Scientist: An arginine on a loop of the target lies against a glutamate, a histidine and a phenylalanine of the binder all at once. The target is a DNA-binding protein from Enterobacteriaceae, and the binder is a helical minibinder of 79 residues.

Target: MLRQSDINQAFRESILRNSKGYQYLHTRDFVSSLVCRGIHLSYSEANRWIERYQSCFADKTPDHTENRLWILRNMGRVM

Starting binder: SYEEMLRQLQNLLQQLRENLAQLEELERQGRGSAEVREEIRNVRGNIEFTQEQIQNVIYLMENPGAEEAHFRLFFEDHQ

Predicted starting complex, target first:
């Protein structure tokens, strides 16, 4: 059974950090994490899910590939 | 808009807390399972993630231009 909580967990696990601690991911990272949980979304389906449910991540892809670059809008804030 | 993002995150947080309470009630009633415990972990993780995103959005609302500066710095470091 596909659960929203499993998709959310896959998304959280796919998040990477660069050398300054900025959080980002590519669509490939999310799809790979989903596959590890037996969930199979196309890149198109994964991108629509991110757009719908993860509004704090912005699509900053410099090209037109479906493997999008998603960057957390406020990585520089110290909490 | 940031205001809409904040409203959506706060609604999600409330729903997650209600879901957690229902799951914890199942455990109290002796109806726990490995699946229930897994879902509790997932929901707690999602709560923490959502709380972080709320803080990020509040910061952006209080600091006009921070999001643009954040992206500029991200790409400068990616050289």
């Amino acid at each position: 059974m596909l659960r929203q909580s499993d998709i959310n967990q896959a998304f959280r696990e796919s998040i990477l950090r660069n050398s300054k601690g900025y959080q980002y991911l590519h669509t490939r990272d999310f799809v790979s994490s989903l596959v590890c949980r037996g969930i199979h979304l196309s890149y198109s389906e994964a991108n629509r899910w991110i757009e719908r449910y993860q509004s704090c991540f912005a699509d900053k892809t410099p090209d037109h590939t479906e493997n999008r670059l998603w960057i957390l809008r406020n990585m520089g804030r110290v909490m | 808009s940031y205001e809409e993002m904040l409203r959506q995150l706060q609604n999600l947080l409330q729903q997650l807390r209600e879901n957690l309470a229902q799951l914890e009630e199942l455990e109290r009633q002796g109806r726990g399972s490995a699946e229930v415990r897994e879902e509790i972990r997932n929901v707690r993780g999602n709560i923490e993630f959502t709380q972080e995103q709320i803080q990020n959005v509040i910061y952006l609302m209080e600091n006009p231009g921070a999001e643009e500066a954040h992206f500029r710095l991200f790409f400068e470091d990616h050289q």

Colleague: That is target Arg73. Every structure and binding effect here comes from a computer prediction, with nothing measured. Each round is compared with the baseline, the best design up to that point.

Scientist: What does p.Tyr59Glu/p.Phe71Gly do to the starting binder?

Colleague: It is predicted to weaken binding, so the baseline stays. Binder Tyr59 on helix 2 rests against target Asn74, and Phe71 on helix 3 against target Ala58, Lys60, Ile71 and Arg73. The variant cannot be placed reliably. Removing the rings plausibly costs packing, though their shares cannot be separated.

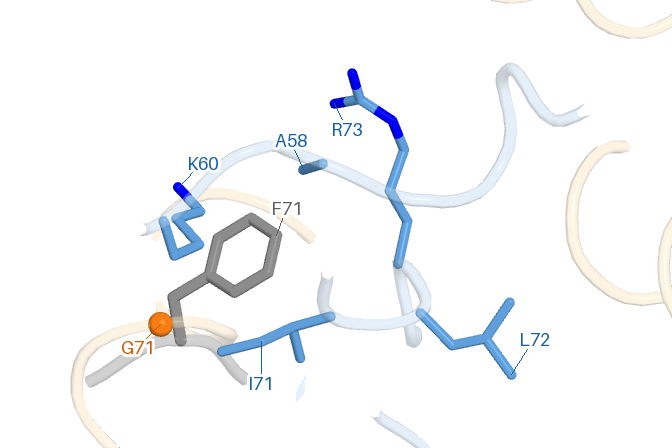
The p.Phe71Gly site, with the old side chain in gray, the new residue in orange, and target Ala58, Lys60, Ile71 and Arg73 in blue. Only one of the repeated predictions is pictured each time, with dashes for its possible hydrogen bonds; only those that persist from model to model count as bonds in the text.

Scientist: And p.Glu35Ala, on helix 2?

Colleague: It scores level with the baseline and is not kept. Neither side chain has a lasting contact with the target. Binder Asn56 loses a backbone hydrogen bond to target Asn74, at no evident cost.

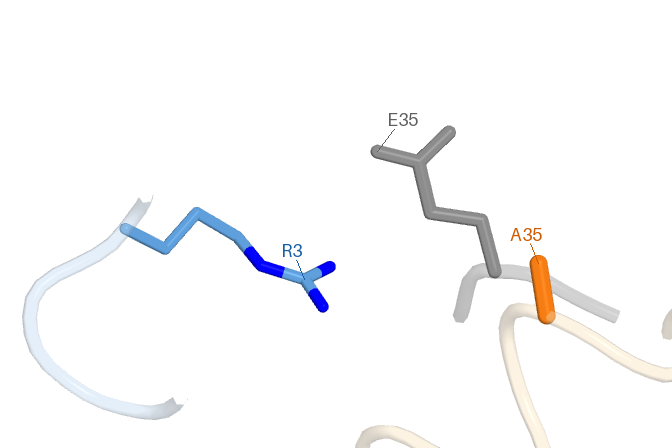
The p.Glu35Ala substitution, shown with target Arg3.

Scientist: How about p.Phe49Ile/p.Glu52Asn, on the same helix?

Colleague: The calculation disfavors it. Binder Phe49 lies among target Phe11, Arg12, Ile15 and Phe57, whereas Glu52 has no regular partner. Isoleucine may fill that largely hydrophobic patch less well than a broad ring, but the variant's placement is too uncertain to confirm this.

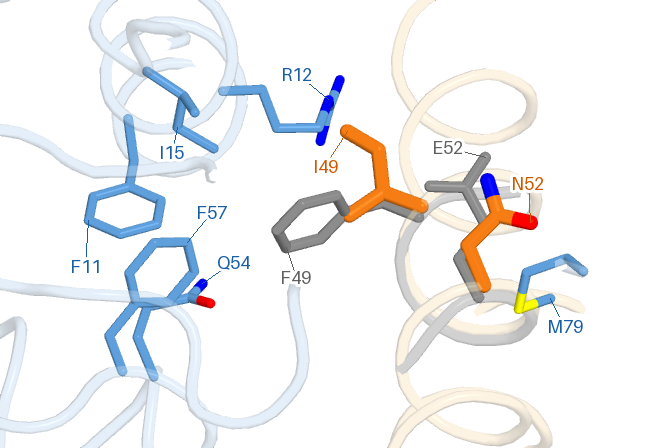
The p.Phe49Ile/p.Glu52Asn variant laid onto the earlier design's pose, with target Phe11, Arg12, Ile15 and Phe57.

Scientist: What comes of p.Asn56Met, further along helix 2?

Colleague: It is predicted to strengthen binding greatly and becomes the baseline. The asparagine touched only target Asn74, with a backbone hydrogen bond. Methionine reaches across target Cys56, Leu72, Arg73 and Asn74, which suggests that a long, flexible, nonpolar side chain suits the surface around the cysteine and leucine. Elsewhere, binder Gln53 gains a hydrogen bond to target Gln54, and binder Leu60 leaves target Arg73.

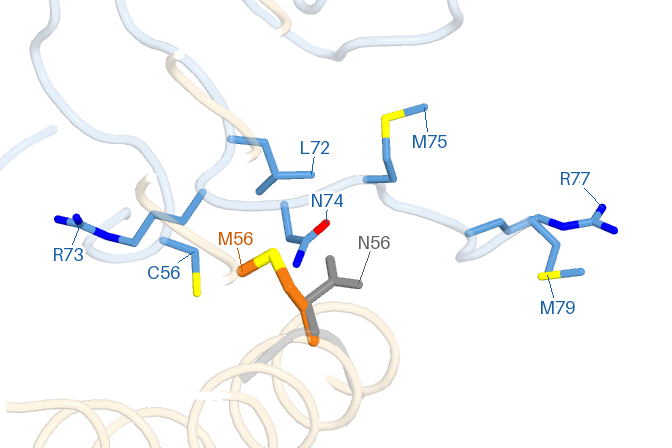
The p.Asn56Met substitution among target Cys56, Leu72, Arg73 and Asn74.

Scientist: With that methionine in place, how does p.Asn46Tyr/p.Phe71Lys fare?

Colleague: It scores far below the baseline. Binder Asn46 on helix 2 had touched target Asn8 and hydrogen-bonded to Arg12, and the variant has no dependable bound arrangement. Tyrosine may be too bulky there, while lysine at 71 would replace a ring with a positive charge near target Lys60 and Arg73. Either could be responsible.

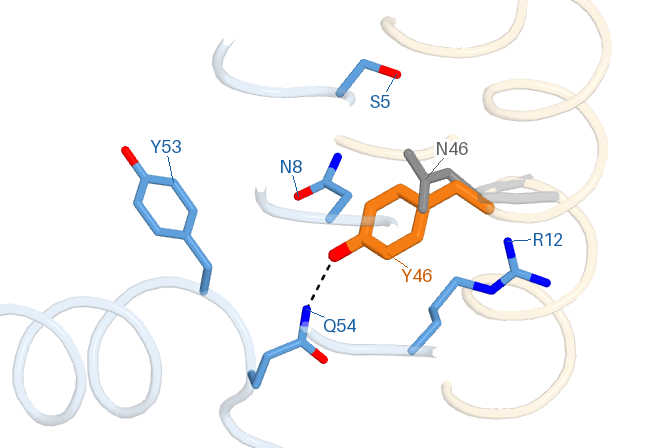
The p.Asn46Tyr substitution with target Ser5, Asn8 and Arg12.

Scientist: And p.Glu39Asp/p.Met56Asp?

Colleague: That pair is strongly disfavored by the calculation. On helix 2, binder Glu39 hydrogen-bonded to target Ser5, but the shorter aspartate sits near the like charge of target Asp6. Binder Asp56 keeps target Asn74 and forms a salt bridge with Arg77, yet gives up Cys56, Leu72 and Arg73. The bridge from binder Asp77 to target Lys20 also goes. Repulsion and lost contacts probably outweigh the new charge pair.

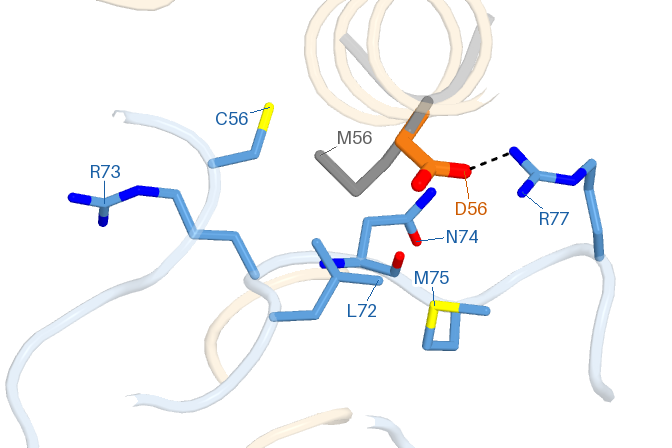
The p.Met56Asp substitution with target Cys56, Leu72, Asn74 and Arg77.

Scientist: On helix 3, what about p.Glu67Gln/p.Phe74Tyr?

Colleague: Binding is predicted to weaken sharply. Binder Glu67 forms a salt bridge with target Arg73, and binder Phe74 nestles against target Tyr22, Tyr24 and Ile71. Glutamine removes the charge, and tyrosine adds a hydroxyl that may be hard to accommodate. With no trustworthy structure for the variant, both remain inferences.

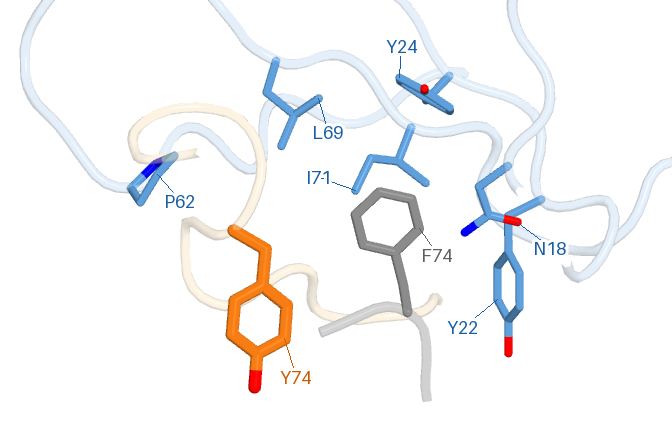
The p.Phe74Tyr substitution, with the variant laid onto the earlier design's pose, beside target Tyr22, Tyr24 and Ile71.

Scientist: What does p.His70Trp do?

Colleague: It scores below the baseline. Binder His70 on helix 3 touches target Tyr22, Arg73, Asn74 and Met75 and hydrogen-bonds to the Leu72 backbone. Tryptophan keeps all that and adds backbone hydrogen bonds involving target Tyr22 and Arg73. Other contacts shift, with binder Met5 trading target Cys56 for Arg73, but the contacts do not explain the drop.

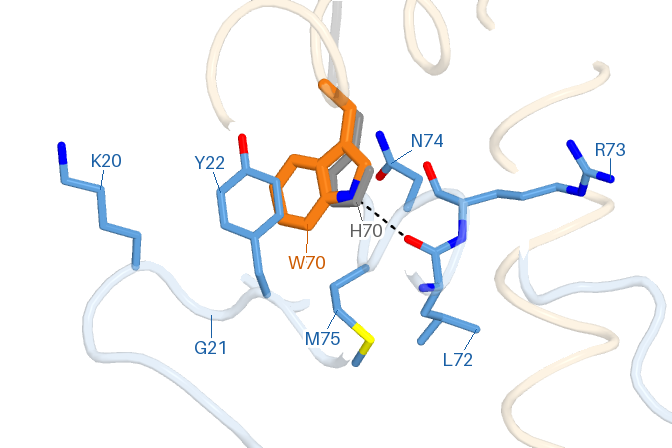
The p.His70Trp substitution with target Tyr22, Leu72, Arg73 and Met75.

Scientist: And p.Glu67Asp/p.His70Arg?

Colleague: It scores far lower than the baseline, and the prediction settles on no clear complex. Aspartate keeps the charge at binder position 67 but may fall short of target Arg73, while arginine at 70 would bring a positive charge beside that same residue. This round isolates neither effect.

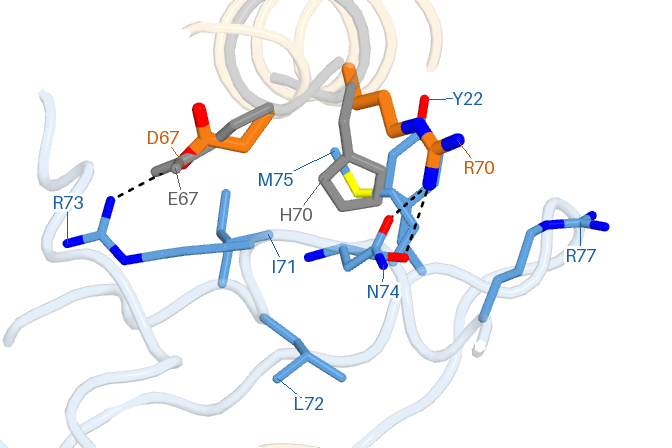
The p.Glu67Asp/p.His70Arg pair with target Tyr22, Arg73 and Asn74.

Scientist: How does p.Asn46Asp/p.Leu73Asp compare?

Colleague: The calculation favors it, and both substitutions join the baseline. Binder Asp46 hydrogen-bonds to target Asn8 and forms a salt bridge with Arg12, where asparagine offered a hydrogen bond. On helix 3, Leu73 only leaned on target Tyr22. Asp73 keeps that contact, hydrogen-bonds to the tyrosine and pairs with target Lys20. Each acid meets a positive partner, so either or both may supply the gain.

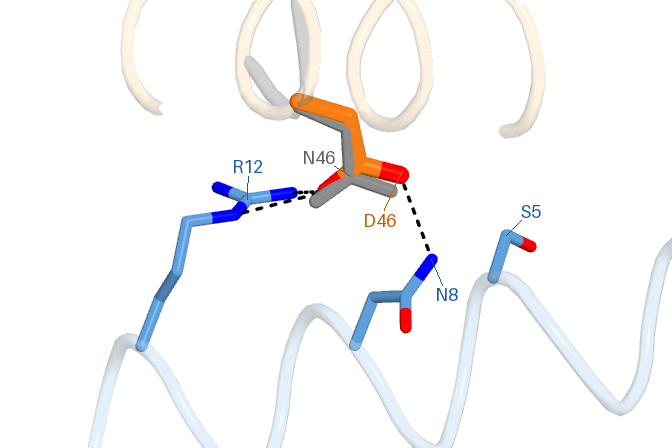
The p.Asn46Asp substitution with target Ser5, Asn8 and Arg12.

Scientist: What about p.Leu12Lys/p.Glu38Arg?

Colleague: It is predicted to strengthen binding, and both are carried forward. Neither original residue engaged the target consistently. Binder Lys12 on helix 1 just grazes target Tyr53 and Gln54, while Arg38 on helix 2 forms a salt bridge with target Asp6. Binder Asn42 also picks up target Ser5 and Asp6, and binder Leu9 meets target Cys56. The charge match is an appealing explanation, but it is not isolated here.

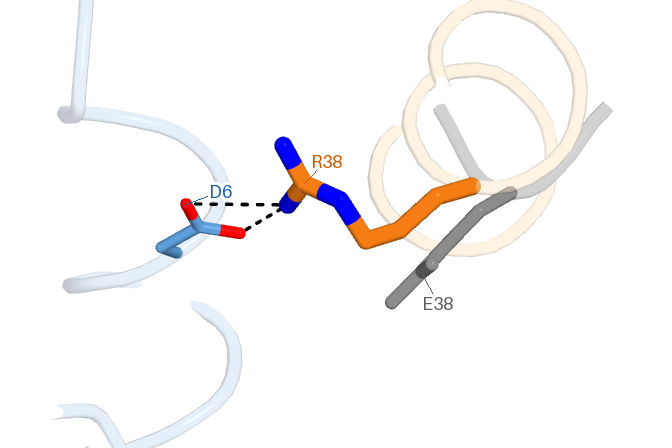
The p.Glu38Arg substitution with target Asp6.

Scientist: And p.Glu67Lys/p.Phe75Asn, on helix 3?

Colleague: It is predicted to weaken binding greatly. Reversing the charge at 67 removes its bridge to target Arg73, leaving the lysine skimming target Met75. Binder Phe75 had covered target Lys60, Leu69 and Ile71, where the small, polar asparagine finds no hold. Binder His70 also loses target Tyr22 and Leu72. Binder Glu68 takes over the bridge to Arg73, apparently without making up the losses.

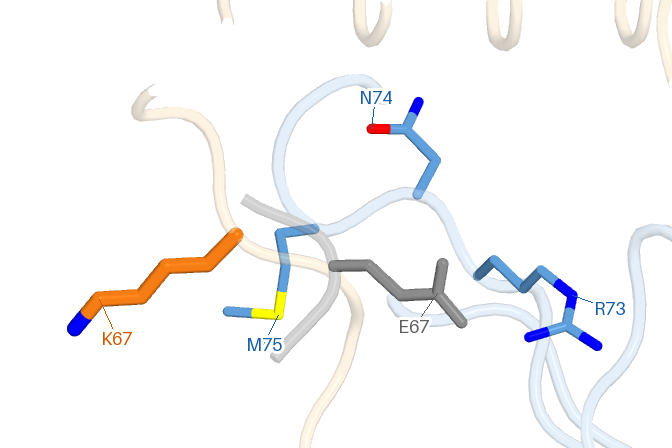
The p.Glu67Lys substitution with target Arg73, Asn74 and Met75.

Scientist: Where does p.Glu52Tyr/p.His70Glu land?

Colleague: It scores far below the baseline. Binder Glu52 only brushed target Gly76 and Arg77, and tyrosine settles against target Leu72. Glu70, however, exchanges the histidine's contacts for a hydrogen bond to the target Met75 backbone, and binder Phe49 loses target Phe11. The new ring might displace helix 2, or a carboxylate might be costly to shield from water at 70.

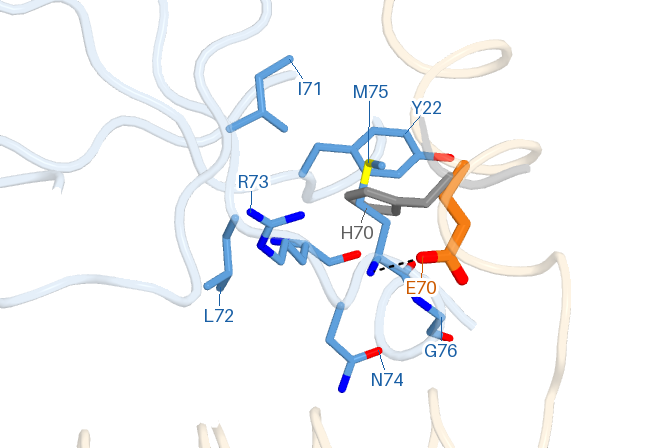
The p.His70Glu substitution with target Tyr22, Leu72 and Met75.

Scientist: What happens with p.Gln8Asp/p.Arg38Thr?

Colleague: Predicted binding is essentially unchanged, so the baseline stands. Position 8 on helix 1 loses a faint contact with target Ser55. Threonine at 38 gives up the bridge to target Asp6, and binder Asn42 loses its hydrogen bond there too. That bridge therefore looks dispensable, which cautions against crediting the earlier gain to Arg38 alone.

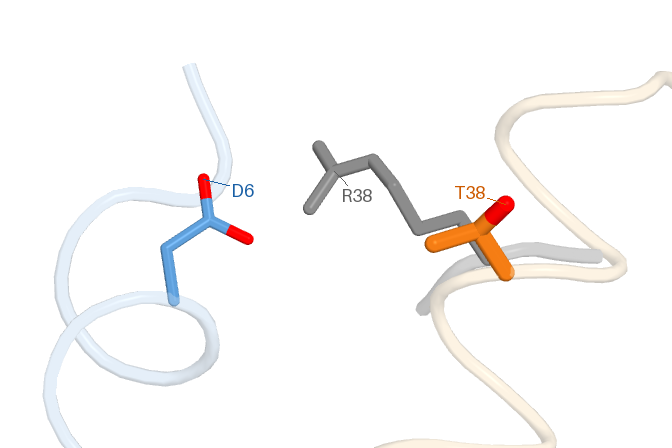
The p.Arg38Thr substitution with target Asp6.

Scientist: And p.Gly45Ala/p.Gln53Val, on helix 2?

Colleague: It is disfavored by the calculation. Locally little changes, as position 45 still grazes target Arg12 and position 53 still meets target Cys56. Binder Met56 gains target Gly76, but binder Met5 and Leu9 lose target Cys56, and Phe49 loses target Phe11. The added methyl or the branched valine may alter how the helices sit.

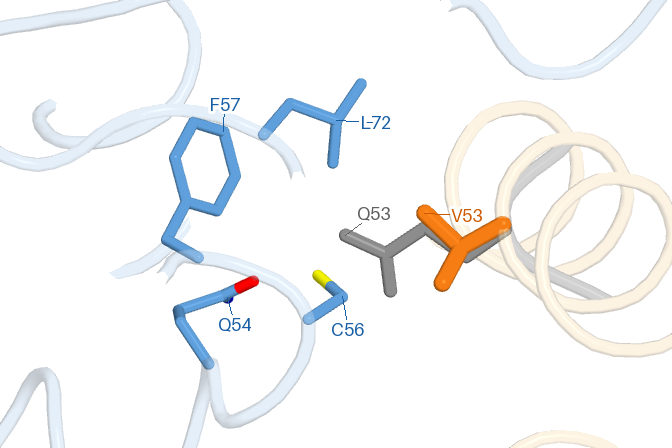
The p.Gln53Val substitution with target Gln54, Cys56, Phe57 and Leu72.

Scientist: How does p.Met56Asn/p.Leu60Met do?

Colleague: It scores below the baseline. Binder Met56 spans target Cys56 and the stretch from Leu72 to Met75, whereas asparagine touches only Asn74. A turn along helix 2, Met60 adds target Arg73 to the leucine's contact with Asn74. That seems insufficient to replace the packing at 56, consistent with the earlier single substitution there.

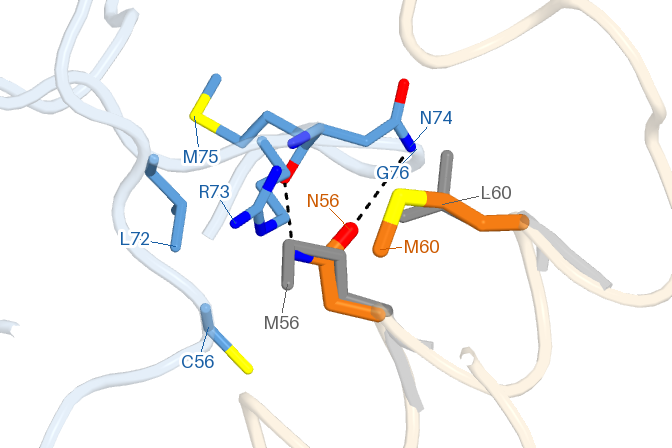
The p.Met56Asn/p.Leu60Met pair with target Cys56, Leu72, Arg73 and Asn74.

Scientist: What about p.Phe71Tyr?

Colleague: It scores about even with the baseline, and phenylalanine stays. Both rings lie against target Ala58, Lys60, Ile71 and Arg73. The aromatic surface appears to do the work, with room for a hydroxyl that adds no evident benefit.

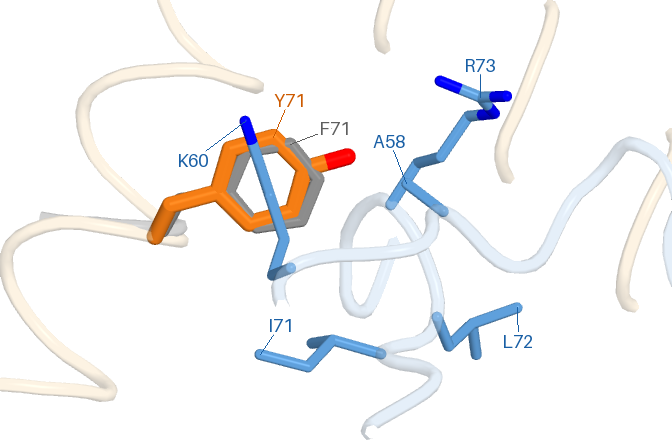
The p.Phe71Tyr substitution with target Ala58, Lys60, Ile71 and Arg73.

Scientist: And p.Met56Asn/p.Phe71His?

Colleague: That is predicted to weaken binding. Binder Asn56 hydrogen-bonds to target Asn74 but lacks the methionine's reach. Binder His71 hydrogen-bonds to target Lys60 and keeps Ile71, while losing Ala58 and Arg73. Binder His70 also lets go of target Leu72 and Arg73. The change at 56 could explain the drop by itself, so the effect of histidine at 71 remains open.

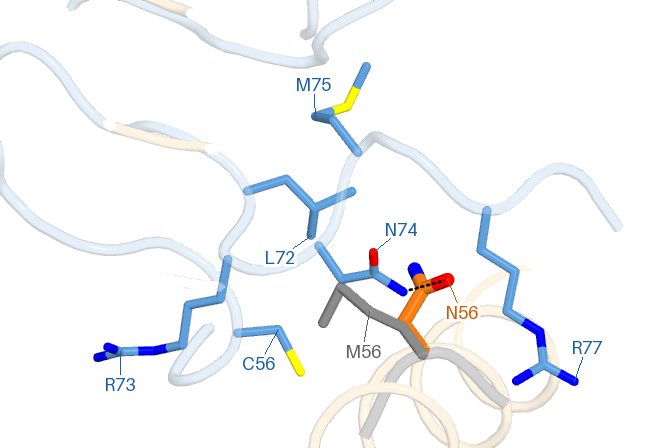
The p.Met56Asn substitution with target Cys56, Leu72, Arg73 and Asn74.

Scientist: What does p.His70Ser give?

Colleague: The calculation is about neutral on it, and it is not adopted. Serine gives up contact with target Tyr22 and Arg73 and the bond to the Leu72 backbone, hydrogen-bonding to Asn74 instead. Binder Met5 regains target Ser55. For all its contacts, the histidine seems replaceable by a small polar residue.

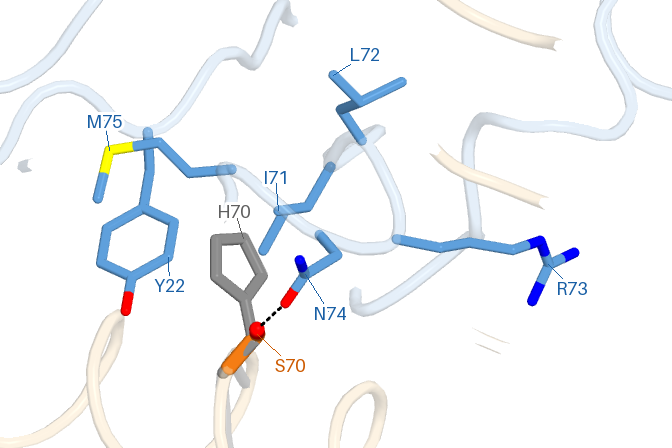
The p.His70Ser substitution with target Tyr22, Leu72, Arg73 and Asn74.

Scientist: Which design comes out best overall?

Colleague: The one carrying p.Leu12Lys/p.Glu38Arg/p.Asn46Asp/p.Asn56Met/p.Leu73Asp. It scores far above the start, and its interface is predicted with confidence.

Its sequence: SYEEMLRQLQNKLQQLRENLAQLEELERQGRGSAEVRREIRNVRGDIEFTQEQIQMVIYLMENPGAEEAHFRDFFEDHQ

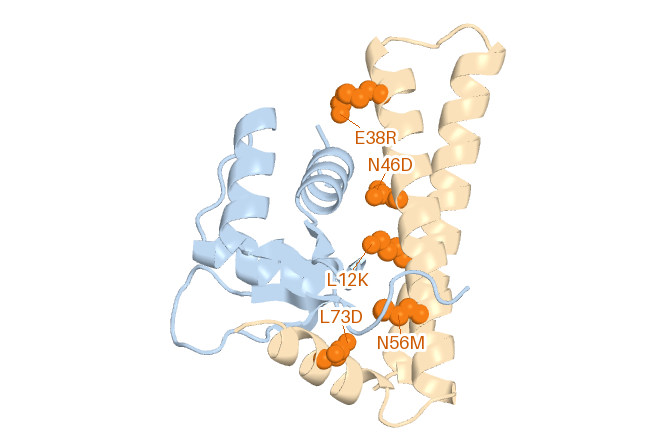
The whole final complex, with the target in pale blue, the binder in pale orange, and side chains that differ from the start as orange spheres.

Scientist: So what does this target want from a binder?

Colleague: Most clearly, the predictions favor a long nonpolar side chain, methionine, at binder position 56, reaching target Cys56 and Leu72. They also favor designs that keep phenylalanine at 49, 74 and 75, and phenylalanine or tyrosine at 71. Around that packing, they favor acids facing the target's positive residues: binder Asp46 toward Arg12, Glu67 toward Arg73, and Asp73, alongside Asp77, toward Lys20. Support for the rings and acids comes mainly from contacts and paired substitutions, so their individual worth is less certain.

Binder position 35 tolerates alanine, 70 tolerates serine, and the salt bridge from 38 appears optional. The predictions disfavor short polar residues at 56 and tryptophan at 70. They also disfavor the paired substitutions that strip rings from the packing sites, replace Glu67, add bulk at 45 or 46, or put a charged residue at 70.